# A nanobody against a DUF5329 protein from Chitinivorax

## The starting interface

The starting design is a 115-residue nanobody that sits across a loop and an adjoining helical face of the target, a DUF5329 domain-containing protein from Chitinivorax.

Target: MMNKPIMWVALAAAGLIGSAQAALDPDSAHEVEDLLKRMGQSGCTFVHNGDAHTAKEAVAHLRLKLEKAGHRLRTTEDFIDQLASKSNLTGRPYLLRCVGLPEMQSARWLRAELKWMRHRSAAE

Starting design: QVQLQESGGGLVQAGGSLRLSCAASGSISSIDAMTWYRQAPGKQREWVATMLKSGGKFYASSVEGRFTLSRDNAKNTVYLQMNSLKPEDTAVYYCNLRQGGASYWGQGTQVTVSS

Structure prediction before any mutation:
Amino acid sequence: MMNKPIMWVALAAAGLIGSAQAALDPDSAHEVEDLLKRMGQSGCTFVHNGDAHTAKEAVAHLRLKLEKAGHRLRTTEDFIDQLASKSNLTGRPYLLRCVGLPEMQSARWLRAELKWMRHRSAAE
Amino acid sequence: QVQLQESGGGLVQAGGSLRLSCAASGSISSIDAMTWYRQAPGKQREWVATMLKSGGKFYASSVEGRFTLSRDNAKNTVYLQMNSLKPEDTAVYYCNLRQGGASYWGQGTQVTVSS
């Protein structure tokens, strides 16, 4: 009978997983998801590097950025400022065209929506 | 099919306040935006402020901090509270409603700010 030592360090790996911090805090994760839903339902055109995109395309693009870089964010403001405001490649601001609004920076629109979302939550 | 009735314009001295109202009636279903524009003599019409369906509020930089939108959903009415008025705010103010791909305009209300 050959005795094999059982050296399972799976407990150490579980400890490392348990120490990992969420990229966004839970409240900010909810806010980011709600902002993305509002973008997708806005009917606005989003302009990235001079190219016009549908709201659905713009949301898909931001979800890709969030997947790649979201681990570096903690707050909803971090998401707006670092991922949703401008092209990482060219530095050009993302712009938004909505019915009833002049063209503006997408970040301005997102901050206004966030303010409204938080106002409604506080009034509960 | 949508009618807009504007009110609250008038003559006021610089530093004064006015409150404009835009009441919508008729075939109201799902309003996308209610917007204030203004047009001064000899100038192009200028965007002032917009209330979106979501409740989001947006203002031109020239009025931000001085003008405030509010609404009464039961009356289908949007208000523009105009504080710290300046002579350059003198214009005809128009309400616009966007719904179902269509745009509806009020007749305008005159705001005159004397120095």

All structures and binding outcomes here are computed rather than measured. Residues are numbered sequentially along each chain, not by an antibody scheme.

At the target loop, binder Thr35 and Thr50 hydrogen-bond to the Gly100 backbone, while Arg98, Leu52 and Trp47 rest against Val99, Leu101 and Pro102, respectively. Binder Phe58 spans target Leu101, Met104, Trp109 and Ala112. Along the helical face, binder Ser54 hydrogen-bonds to Glu113 and Trp116, and target Arg108 forms a hydrogen bond with the Tyr59 backbone and a salt bridge with Glu64.

Each step mutates the working design, the best so far, and is judged against it.

## The target loop and its surroundings

The first step is T35S/F58L. Thr35, in CDR1, bonds to target Gly100, and Phe58, in CDR2, lies on Leu101, Met104, Trp109 and Ala112. Here the pair raises predicted binding and gives the new working design. Leu58 keeps the same partners, Ser35 only grazes Gly100 in this model, and framework Trp47 now reaches target Met104. Leucine may fit this hydrophobic patch more comfortably than a rigid ring, but neither mutation can be credited alone.

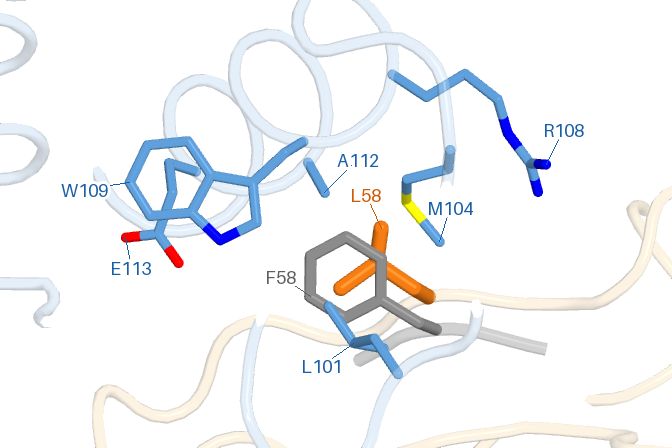
F58L beside target Leu101, Met104, Trp109 and Ala112, with the old side chain gray, the new one orange and target residues blue. These views use one predicted model apiece and draw its polar contacts as dashes; the description keeps to bonds found in a majority of the models.

Next, A102G removes a methyl group from a CDR3 residue with no lasting target contact. Modelled binding rises, and the mutation is carried forward. Gly102 makes no lasting contact either, so the contacts do not explain the gain.

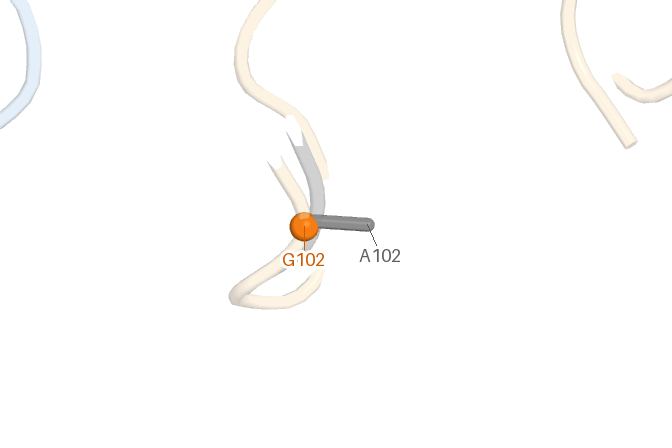
A102G, with no target residue near enough to be drawn.

T50S shortens a CDR2 residue that bonds to the target's Gly100 backbone and leans on Leu101. The predicted effect is strongly detrimental. Ser50 scarcely reaches either residue, and binder Trp47 loses Leu101, although Ala33 gains contact with Gly100. Threonine's methyl group probably both supplies packing and holds the hydroxyl in position to bond.

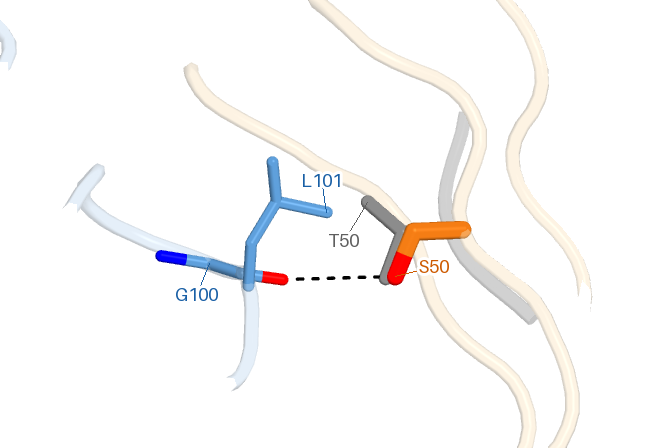
T50S beside target Gly100 and Leu101.

## CDR2 and the helical face

G56L adds a side chain where the binder's glycine only brushes target Glu113 and Trp116. Introducing it leaves predicted affinity about unchanged, and it is not kept. Leu56 lies against Trp109, Ala112, Glu113 and Trp116, but binder Ser54 loses its hydrogen bonds to Glu113 and Trp116. The gain and loss may roughly cancel.

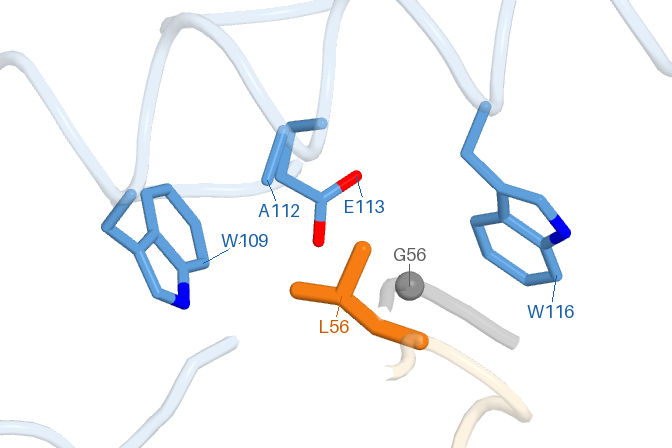
G56L beside target Trp109, Ala112, Glu113 and Trp116.

G56S/R98G changes the same glycine along with CDR3 Arg98, which rests on target Val99. Here the mutations lower computed binding. Ser56 hydrogen-bonds to Glu113, while Gly98 retains little contact with Val99. The lost packing may outweigh the new bond, though the two effects are not separated.

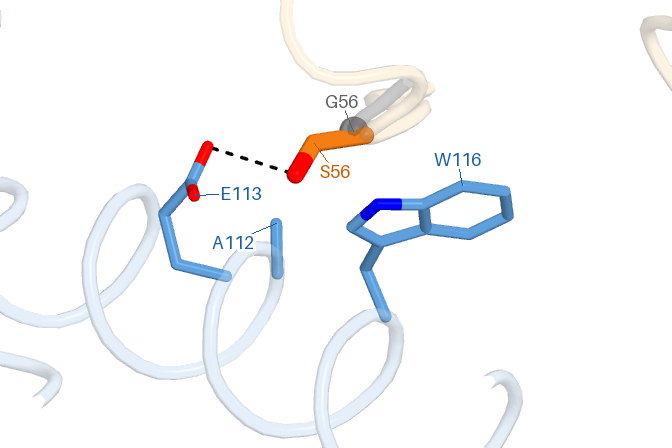
G56S beside target Ala112, Glu113 and Trp116.

S54D puts a negative charge on the binder residue that bonds to target Glu113 and, through the backbone, to Trp116. Predicted binding drops. Asp54 keeps the backbone bond and forms a salt bridge with target Arg38, but it also sits close to Glu113. Trading a hydrogen bond for repulsion between carboxylates probably costs more than the salt bridge returns.

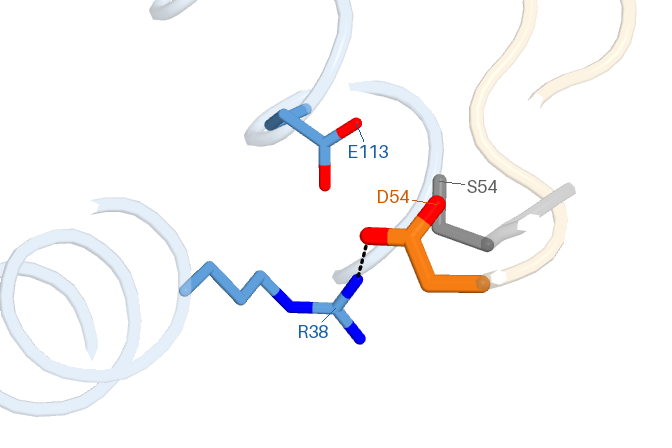
S54D beside target Arg38 and Glu113.

G56V returns to the glycine that skims target Glu113 and Trp116. Its effect on modelled binding is favorable, and Val56 joins the working design. Valine packs against Ala112, Glu113 and Trp116, while binder Ser54 again loses both hydrogen bonds. Leucine incurred the same loss and reached more of the helix without a net gain, so valine's advantage likely lies in the fit of its compact, branched shape.

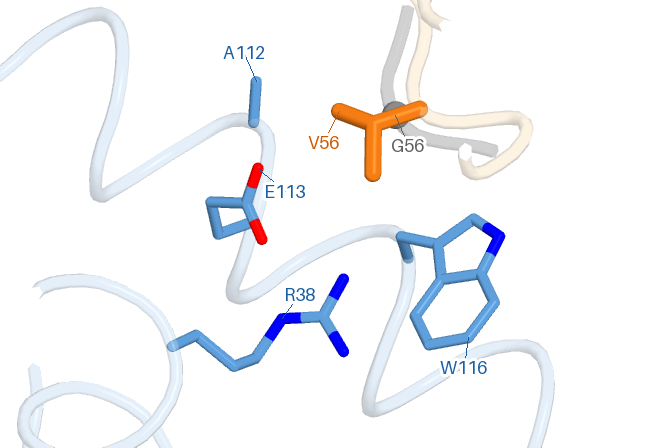
G56V beside target Arg38, Ala112, Glu113 and Trp116.

G55P rigidifies the neighboring CDR2 glycine, which has only slight contact with target Trp116. Introducing proline leaves predicted affinity about where it was, and the working design stands. Pro55 does settle against Trp116, but this contact apparently adds little, or is offset by the constraint on the backbone.

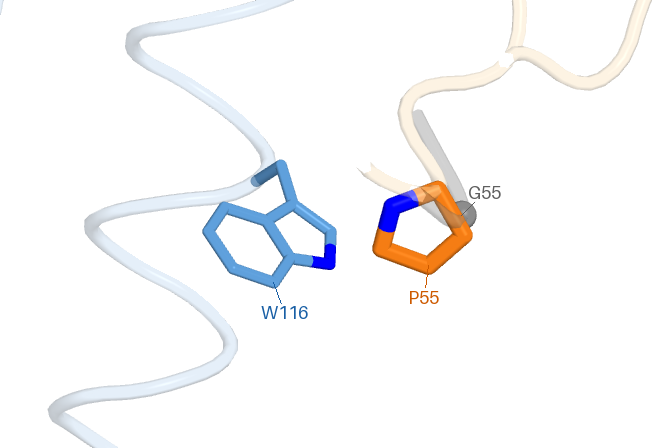
G55P beside target Trp116.

V56F/L58I alters Val56, on target Ala112, Glu113 and Trp116, and Leu58, on Leu101, Met104, Trp109 and Ala112. Here the pair sharply lowers computed binding. Phe56 extends to Trp109, while Ile58 loses that residue. The ring may crowd the helix, or isoleucine's branching near the backbone may fit the patch poorly; either could account for the result.

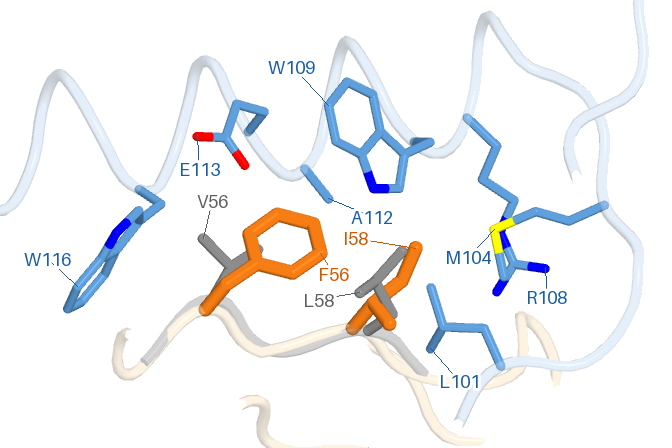
V56F/L58I beside target Leu101, Met104, Trp109, Ala112, Glu113 and Trp116.

## Both flanks of the site

G55L/R98Y replaces Gly55, at the edge of target Trp116, and Arg98, against Val99. Predicted binding drops steeply. Leu55 still hardly meets Trp116, and Tyr98 lies on both Val99 and Gly100. No evident loss of contact explains the decline, and it cannot be assigned to one mutation.

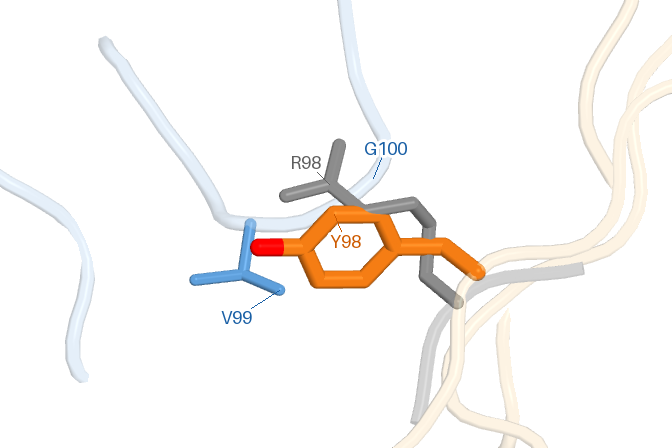
R98Y beside target Val99 and Gly100.

V56D places a charge where binder Val56 covers target Ala112, Glu113 and Trp116. The modelled effect is strongly detrimental. The nanobody adopts a different pose, in which Asp56 forms a salt bridge with target Lys115. The original position probably disfavors a carboxylate, which would be partly buried next to Glu113.

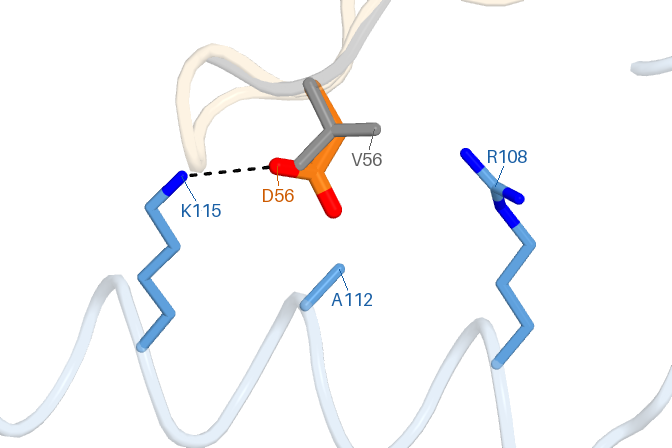
V56D with target Arg108, Ala112 and Lys115, the old binder laid onto the new pose.

G55A adds a methyl group to the glycine bordering target Trp116. Introducing it leaves predicted affinity essentially unchanged, and Gly55 is retained. Ala55 likewise makes only marginal contact. Together with the proline result, this suggests that the position tolerates small residues but contributes little.

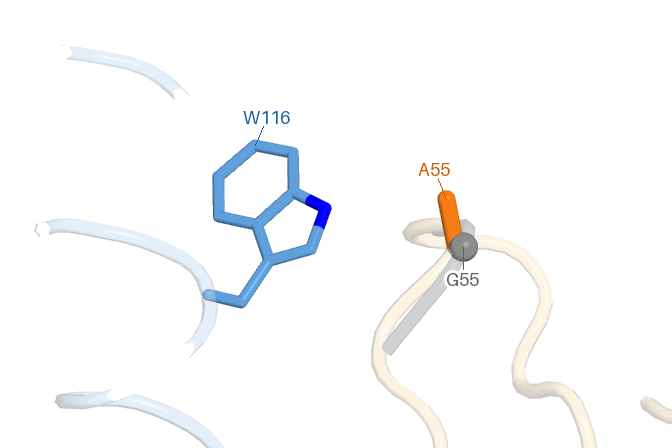
G55A beside target Trp116.

## The Gly100 region and the hydrophobic face

S35Y enlarges binder Ser35, which in the current working design hydrogen-bonds to the target's Gly100 backbone. Here the mutation greatly lowers predicted binding. The variant cannot be placed on the target with confidence, so its contacts are unknown. A tyrosine ring is probably too large for a position so close to the target's main chain.

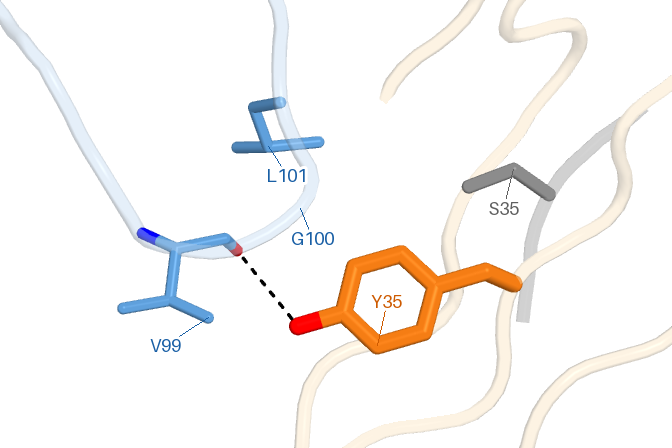
S35Y beside target Val99, Gly100 and Leu101.

R98L swaps the binder arginine lying on target Val99 for a shorter, nonpolar residue. Computed binding drops. Leu98 only grazes Val99 and Gly100, and binder Ser35 loses its bond to Gly100. Arginine's long, flexible side chain may reach Val99 in a way that keeps the loop seated. This is the only replacement of Arg98 tested alone, but the glycine and tyrosine variants also fare worse.

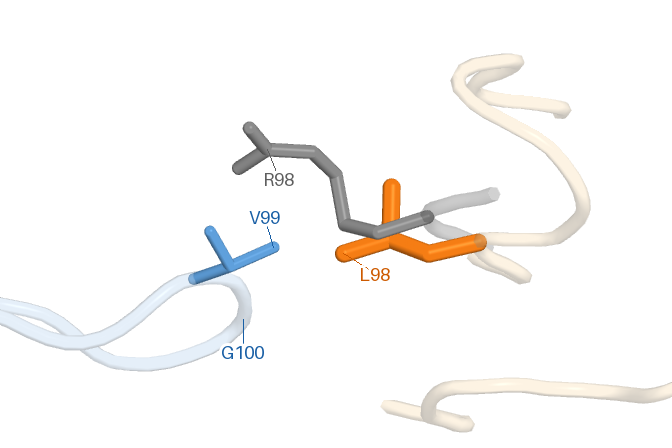
R98L beside target Val99 and Gly100.

S54I/V56T changes Ser54, now only lightly touching target Trp116, and Val56, which covers Ala112, Glu113 and Trp116. The effect on predicted binding is detrimental. Ile54 rests against target Arg38, while Thr56 keeps Ala112 and Glu113, hydrogen-bonds to the latter and loses Trp116. Exchanging nonpolar contact for a polar bond may be a poor trade here, although Ile54 could be responsible instead.

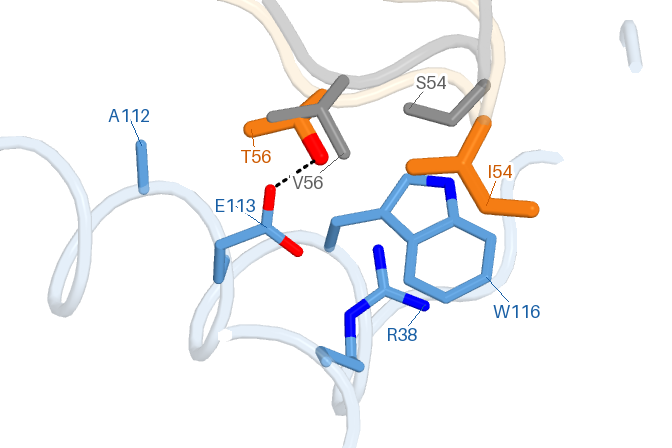
S54I/V56T beside target Arg38, Ala112, Glu113 and Trp116.

L58K puts a positive charge where binder Leu58 meets target Leu101, Met104, Trp109 and Ala112. Introducing lysine greatly decreases predicted affinity, and no reliable pose emerges. Burying a charge on this hydrophobic patch, near target Arg108, is the likely obstacle.

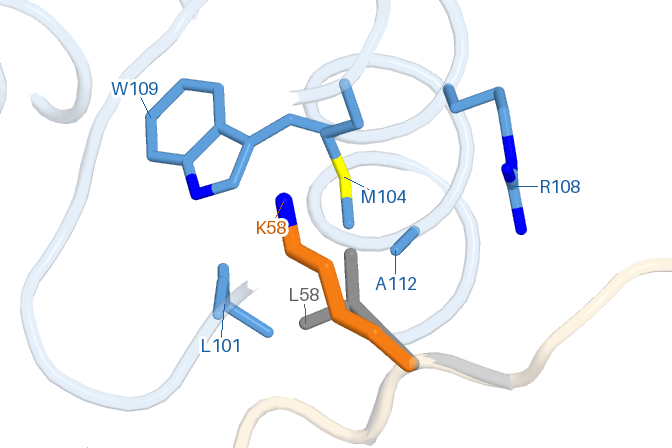
L58K with target Leu101, Met104, Arg108, Trp109 and Ala112, the variant laid onto the earlier design's pose.

## What the target wants from a binder

The best design overall carries T35S/G56V/F58L/A102G. It is predicted to bind far better than the starting design, with a confidently modelled interface.

Final design: QVQLQESGGGLVQAGGSLRLSCAASGSISSIDAMSWYRQAPGKQREWVATMLKSGVKLYASSVEGRFTLSRDNAKNTVYLQMNSLKPEDTAVYYCNLRQGGGSYWGQGTQVTVSS

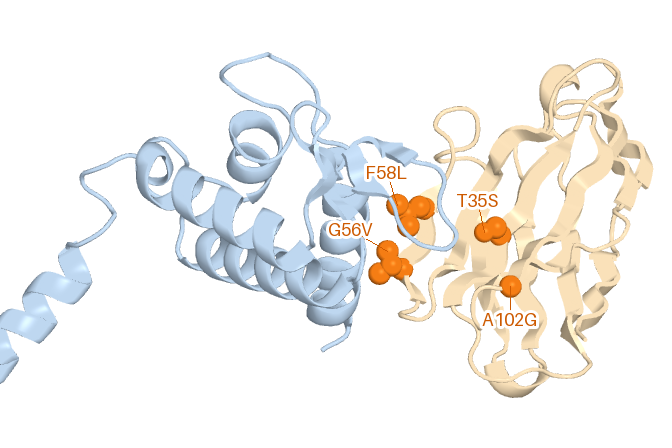
The final complex, with the target pale blue, the binder pale orange and side chains that differ from the start as orange spheres.

At the target loop, the predictions favor small hydroxyl-bearing residues that bond to the Gly100 backbone: serine at binder position 35 and, specifically, threonine at 50. Arginine is preferred at 98, against Val99. Binder Trp47 and Leu52 cover Leu101, and the Tyr59 backbone bonds to Arg108, but these positions are not varied. Glycine at 102 is favored for reasons the contacts do not reveal.

On the hydrophobic patch and helix, the predictions favor nonpolar side chains of moderate size. Leucine at binder position 58 spans Leu101, Met104, Trp109 and Ala112, and valine at 56 fits against Ala112, Glu113 and Trp116. Position 55 accepts glycine, alanine or proline.

The models argue against a bulky ring at 35, serine at 50, lysine at 58, and aspartate at 54 or 56, near target Glu113. An added contact is not sufficient by itself, since several variants gain a salt bridge, a hydrogen bond or extra packing and are still predicted to bind less well.